# Designing a minibinder against an effector-associated domain protein

The target was an effector-associated domain-containing protein from Caldilineaceae, possibly a single domain of it. Its site was a mostly helical surface, with a hydrophobic patch bordered by charged side chains and a loop.

Target sequence: MSNKRLANIPDGPNTRTTRPLAGRQFAALMDALCATFSFEEIRSLAREGLGIEPDDIAAGVNRRQYVFELLVWCERGAHMQEFVAAALAAKPDATELAALAEQLGFAGNAGTPG

Starting 67-residue minibinder: LSKSFLRKLKEAAKVKSKIPSPSAFFNYFFRNYGDDSDNGEDFYNAYVLAENDPKKFEELIAEAAAA

Here is the predicted structure of the unmutated complex.
Amino acid sequence: MSNKRLANIPDGPNTRTTRPLAGRQFAALMDALCATFSFEEIRSLAREGLGIEPDDIAAGVNRRQYVFELLVWCERGAHMQEFVAAALAAKPDATELAALAEQLGFAGNAGTPG
Amino acid sequence: LSKSFLRKLKEAAKVKSKIPSPSAFFNYFFRNYGDDSDNGEDFYNAYVLAENDPKKFEELIAEAAAA
């Protein structure tokens, strides 16, 4: 029951998401964000939620590629929990995104990593 | 990998010689074939391959082109 494919980081709520997402999980997150936010909302989310200029990171002219590029950056920099938390704060009614975030472990405490 | 993803990759591979960089080719591939909700997992896994093991990504491209 517990410990499925967990190396050194069992269910740790304050751990940044440093492990890569499984491809299915990444794709689901990309799709949920695209279903929840318009292109301009994604840009605002990155600016306001992460404090970055998303156009410096992502060049995609379609929303899906843009989101893909942002999520890759978030994954490499351990910003995924921060980005997902910002997204949920922006649209608390996004049931699909909230359910996915819980499934991925992002819905837990986003406190300061040690 | 799904058959629809491999079909898309085979079509994109026709221009691979014009885009020798694996990461540049992946960006072209996603840009032209990734704008739907299908194959997202396959696209991510191919991205990871292009970044972490580009020789295997080149092999995947060649296999798709030959199929």

All structures and outcomes here were computed, and none was tested in the laboratory.

Initially, binder Phe26, Phe30, Tyr44 and Tyr47 gathered around target Phe68. Each mutant was made from the best design so far and compared with it.

## 1. Positions 41 and 56

Glu41→Ala with Lys56→Gly ranked worse. Binder Glu41, in helix 3, had rested against target Gly23 and Arg24, while Lys56, in helix 4, had no lasting contact. The mutant could not be placed reliably, perhaps because alanine lacked glutamate's reach and charge.

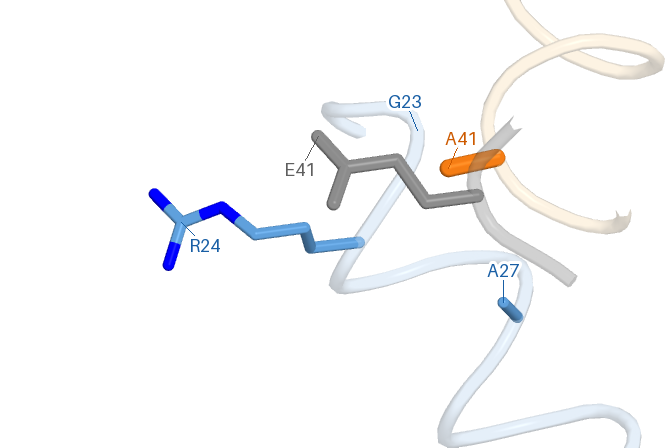
Glu41→Ala near target Gly23, Arg24 and Ala27, with the old side chain gray, the new one orange and target residues blue. These views use one predicted model apiece and draw its polar contacts as dashes; the discussion ignores those that don't recur across predictions.

## 2. Positions 44, 47 and 51

Tyr44→Ala, Tyr47→Thr and Glu51→Lys together were predicted to diminish binding. On helix 3, Tyr44 had covered target Gly23, Phe26 and Phe68 and hydrogen-bonded to Glu75. Tyr47 had lain against target Phe68 and Val72, and Glu51 had formed a salt bridge with Arg76. Losing the rings or reversing the charge could explain the uncertain pose that resulted.

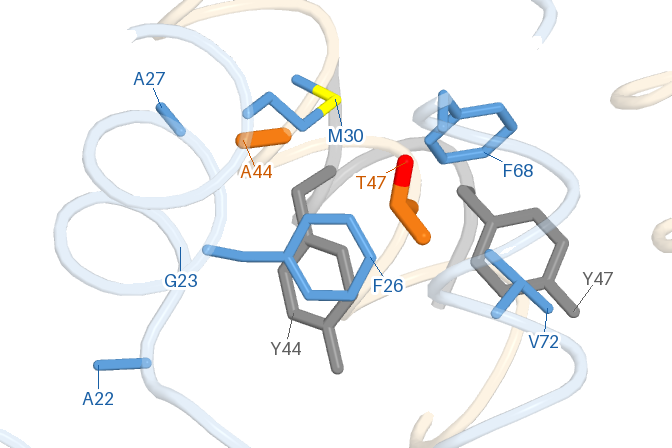
Tyr44→Ala and Tyr47→Thr beside target Gly23, Phe26, Phe68 and Val72.

## 3. Positions 27 and 35

Asn27→Pro with Asp35→Glu came out behind in the prediction. Binder Asn27 had hydrogen-bonded to target Gln65, while Asp35, in a loop, only grazed Asn62 and Arg64. No dependable pose emerged. Proline lacks a backbone amide hydrogen and may have disturbed helix 2.

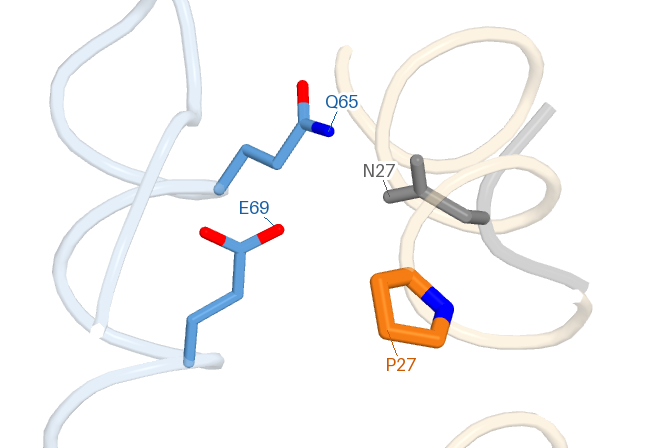
Asn27→Pro near target Gln65 and Glu69.

## 4. Positions 31 and 35

Arg31→Gln with Asp35→Gln ranked better and became the best design so far. Binder Arg31, in helix 2, had only brushed target Val61, Asn62 and Gln65, whereas Gln31 settled against Val61. Gln35 remained as loosely engaged as aspartate had been. Neutral amides may have suited this edge, though neither substitution was tested alone.

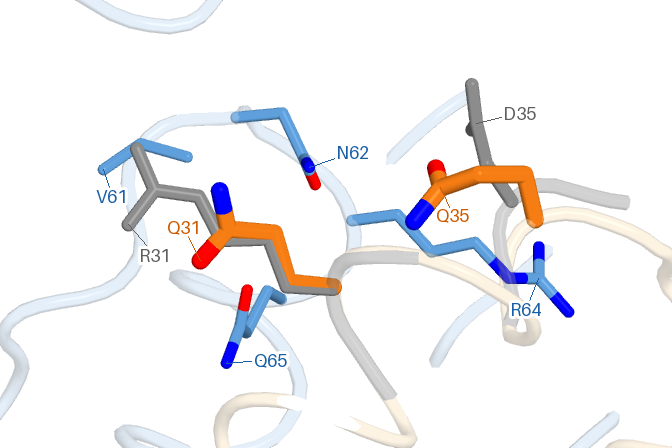
Arg31→Gln and Asp35→Gln near target Val61, Asn62, Arg64 and Gln65, with the old binder laid onto the new pose.

## 5. Positions 41 and 44

Glu41→Val with Tyr44→Ile was expected to reduce affinity sharply, and the binder's placement became unclear. Valine offered no charge to target Arg24. Isoleucine stayed hydrophobic but lacked both the ring that met target Phe68 and the hydroxyl available to Glu75. Both residues also branch near the backbone, which helices tend to disfavor.

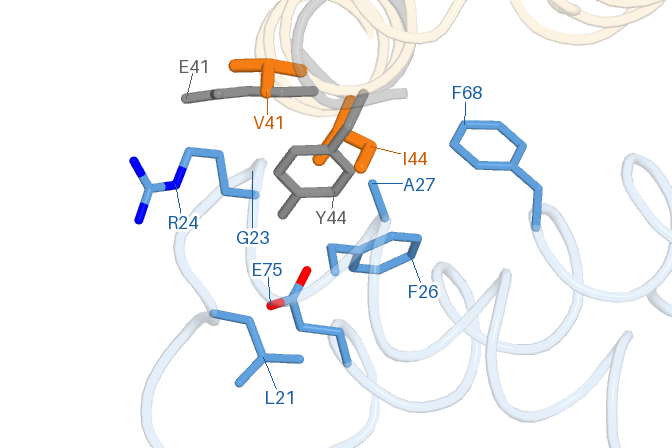
Glu41→Val and Tyr44→Ile near target Gly23, Arg24, Phe26, Phe68 and Glu75.

## 6. Positions 30 and 41

Phe30→Met with Glu41→Asp ranked far worse, without a trustworthy pose. Binder Phe30, in helix 2, had nestled among target Met30, Arg64, Gln65 and Phe68, where flexible methionine may have been a poor replacement. Aspartate kept the charge at binder position 41 but shortened its reach.

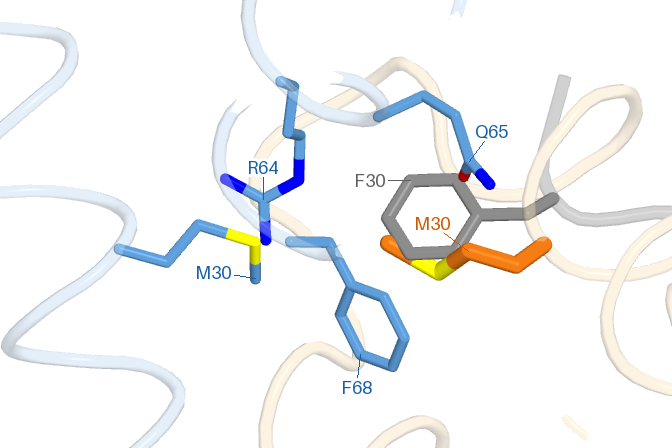
Phe30→Met among target Met30, Arg64, Gln65 and Phe68.

## 7. Position 41

Glu41→Ala alone was computed to be highly unfavorable, leaving no well-defined complex. This isolated the importance of the binder's glutamate. Its long side chain probably supplied packing against target Gly23 and Arg24, with a charge suited to the arginine, although no salt bridge had been seen.

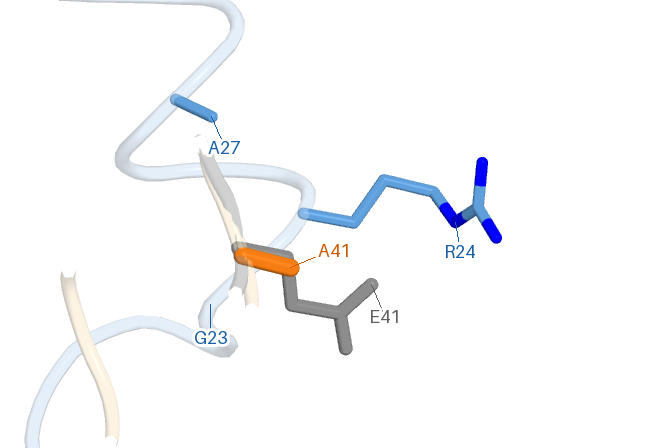
Glu41→Ala near target Gly23, Arg24 and Ala27, laid onto the earlier design's pose.

## 8. Positions 31 and 35

Gln31→Met with Gln35→Phe was predicted to diminish binding. Binder Gln31 had leaned on target Val61, and Gln35 had skimmed Asn62 and Arg64. With the replacements, the pose was in doubt, suggesting that extra hydrophobicity did not suit this largely polar edge.

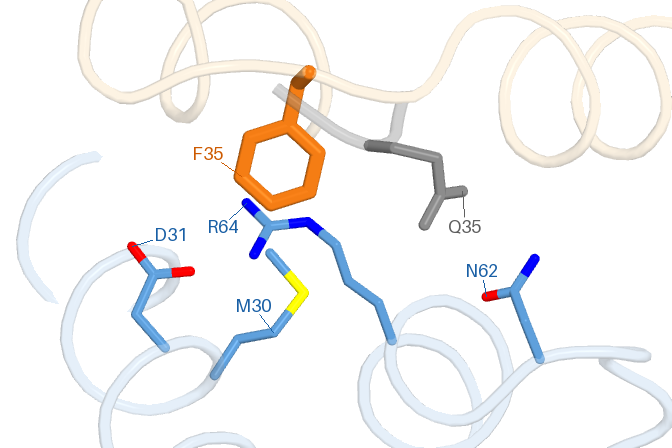
Gln35→Phe near target Asp31, Asn62 and Arg64, laid onto the earlier design's pose.

## 9. Positions 30 and 31

Phe30→Val with Gln31→Arg came out far behind in the prediction and could not be positioned with confidence. Valine was probably too small to span target Met30, Arg64, Gln65 and Phe68 as the ring had. Arginine also restored a residue that had earlier made only glancing contact with target Val61.

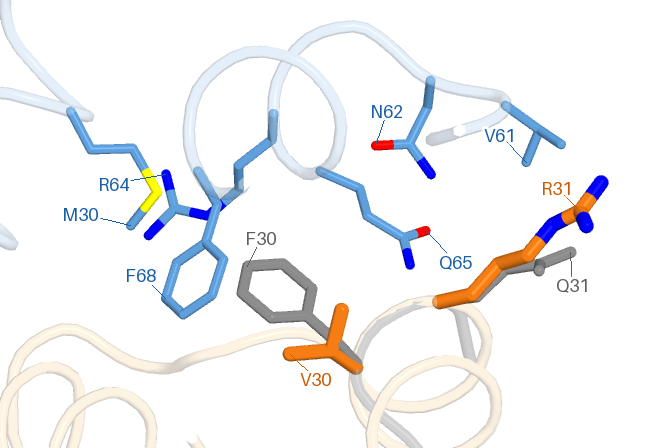
Phe30→Val and Gln31→Arg near target Met30, Val61, Gln65 and Phe68, laid onto the earlier design's pose.

## 10. Positions 36 and 41

Asp36→Trp with Glu41→Tyr ranked much worse, and no convincing arrangement appeared. Binder Asp36, in the loop, had by then only light contact with target Arg64, while Glu41 still met Gly23 and Arg24. The substitutions removed negative charge near both arginines and added rings that may have fitted poorly.

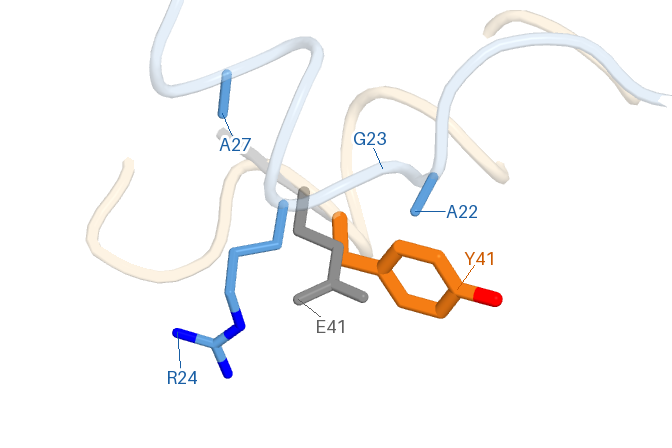
Glu41→Tyr near target Gly23, Arg24 and Ala27, laid onto the earlier design's pose.

## 11. Positions 27, 37 and 56

Asn27→Arg, Ser37→Pro and Lys56→Gly together were expected to enhance affinity greatly, and all were carried forward. Binder Arg27 kept asparagine's backbone hydrogen bond to target Gln65 and added a salt bridge with Glu69. Binder Gln35 also now packed against target Arg64.

Pro37, like serine, only brushed target Asp31 and Arg64, though proline can steady the start of a helix. Position 56 still had no regular partner. The salt bridge was a plausible source of the gain, but was not isolated.

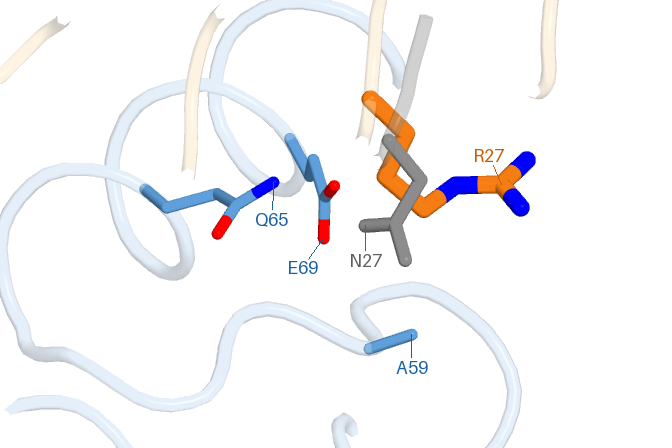
Asn27→Arg near target Ala59, Gln65 and Glu69.

## 12. Positions 34 and 36

Gly34→Ile with Asp36→His was computed to be strongly unfavorable. Binder position 34 traded its backbone hydrogen bond to target Arg64 for packing against Gln65, while His36 gained a backbone hydrogen bond to Arg64.

Elsewhere, binder Arg27 lost its bond to target Gln65, Phe30 left Arg64, and Gln31 left Val61. Replacing the flexible glycine may have reshaped the loop and unseated neighboring helix 2.

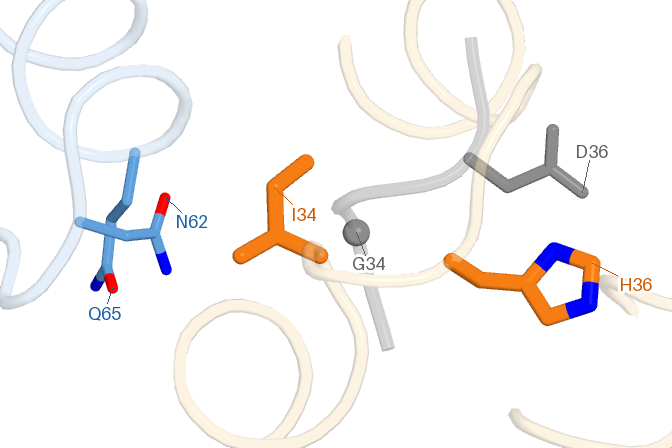
Gly34→Ile and Asp36→His near target Asn62 and Gln65.

## 13. Positions 44 and 49

Tyr44→Glu with Leu49→Tyr ranked far worse, with the pose unresolved. Binder Tyr44 had contacted target Gly23, Phe26, Phe68 and Glu75, so glutamate would have put a charge on a hydrophobic patch beside another acid. Binder Leu49, also in helix 3, had touched target Leu6, outside the main site.

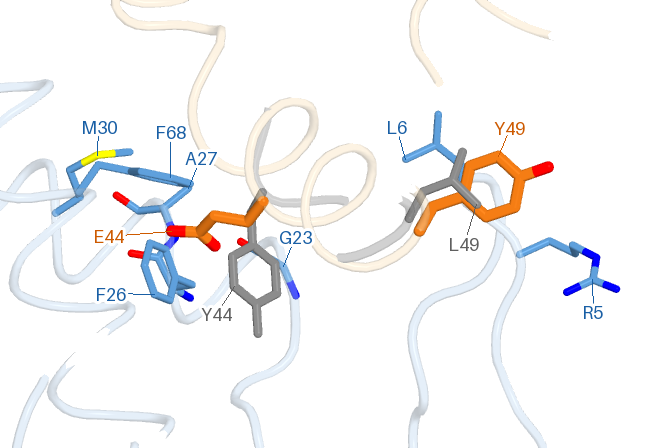
Tyr44→Glu and Leu49→Tyr near target Leu6, Gly23, Phe26 and Phe68, laid onto the earlier design's pose.

## 14. Positions 1 and 55

Leu1→Pro with Lys55→Glu was predicted to boost binding, giving a new best design so far. The binder's first residue gave up its contact with target Leu6, and position 55, in helix 4, had no consistent partner before or after. The contacts did not explain the gain.

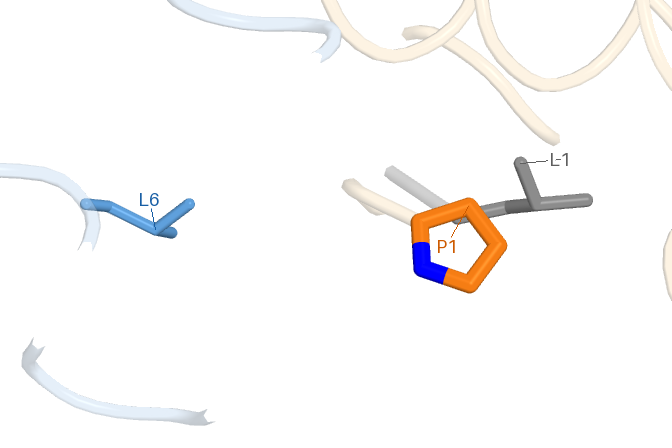
Leu1→Pro near target Leu6.

## 15. Position 39

Asn39→Asp came out ahead in the prediction and was kept. Neither residue, early in binder helix 3, had a persistent target contact. Aspartate can stabilize a helix's first turn, so the benefit may have been indirect.

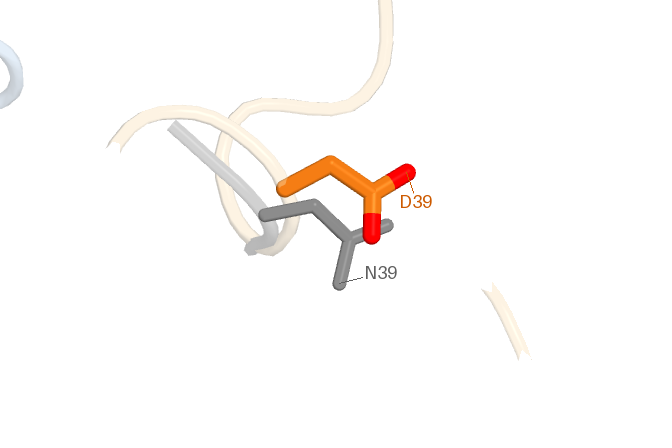
Asn39→Asp, with no target residue close enough to be drawn.

## 16. Positions 26 and 45

Phe26→Ile with Asn45→His was expected to reduce affinity substantially, and the binder's position became uncertain. Binder Phe26, in helix 2, had pressed against target Phe68, while Asn45, in helix 3, only grazed Gly23. Losing the aromatic pairing seemed the likelier cause.

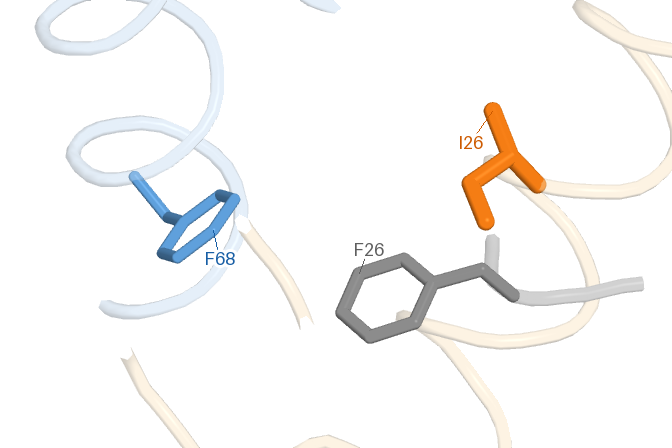
Phe26→Ile beside target Phe68.

## 17. Positions 27, 30 and 37

Arg27→Phe, Phe30→Leu and Pro37→Lys together ranked far worse, and the binder adopted a different pose. Arg27 had bonded to target Gln65, Glu69 and the backbone of Ala59, whereas Phe27 lay against target Ala22, Gly23 and Phe26.

Binder Leu30 kept target Phe68 but exchanged Arg64 and Gln65 for Val72. Lys37 left the fringe of target Asp31 and Arg64 to pack against Asp56 and Ile57, hydrogen-bonding to the Asp56 backbone. These new contacts apparently did not make up for the old ones.

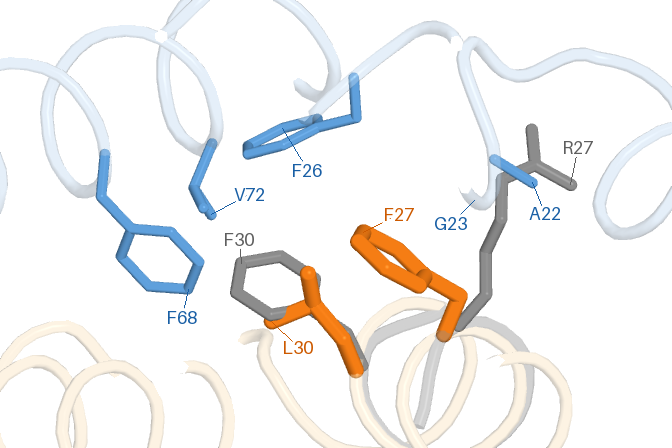
Arg27→Phe and Phe30→Leu near target Ala22, Gly23, Phe26, Phe68 and Val72, with the old binder laid onto the new pose.

## What the predictions favored

The overall best was mutant 15, which ranked far better than the start and had a confidently predicted interface. It carried Leu1→Pro, Asn27→Arg, Arg31→Gln, Asp35→Gln, Ser37→Pro, Asn39→Asp, Lys55→Glu and Lys56→Gly.

Final sequence: PSKSFLRKLKEAAKVKSKIPSPSAFFRYFFQNYGQDPDDGEDFYNAYVLAENDPEGFEELIAEAAAA

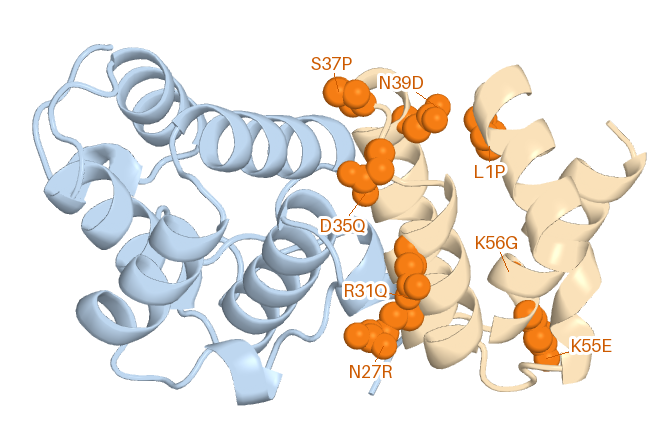
The final complex, with the target pale blue, the binder pale orange and side chains that differ from the start as orange spheres.

The predictions favored an aromatic core of binder Phe26, Phe30, Tyr44 and Tyr47 around target Phe68, with Tyr44 also hydrogen-bonding to Glu75. Around it, they favored long, complementary charged side chains: binder Arg27 for target Glu69, Glu41 beside Gly23 and Arg24, and Glu51 for Arg76.

Along the polar edge, the preferred design set binder Gln31 against target Val61 and Gln35 against Arg64, with a hydrogen bond to Asn62. Binder Gly34 kept its backbone bond to target Arg64.

The predictions argued against replacing the core rings with aliphatic or charged residues, shortening or neutralizing binder Glu41, putting proline in helix 2, and adding hydrophobic bulk at binder positions 34 to 36. Among these warnings, only the one about Glu41 was backed by a substitution tested alone.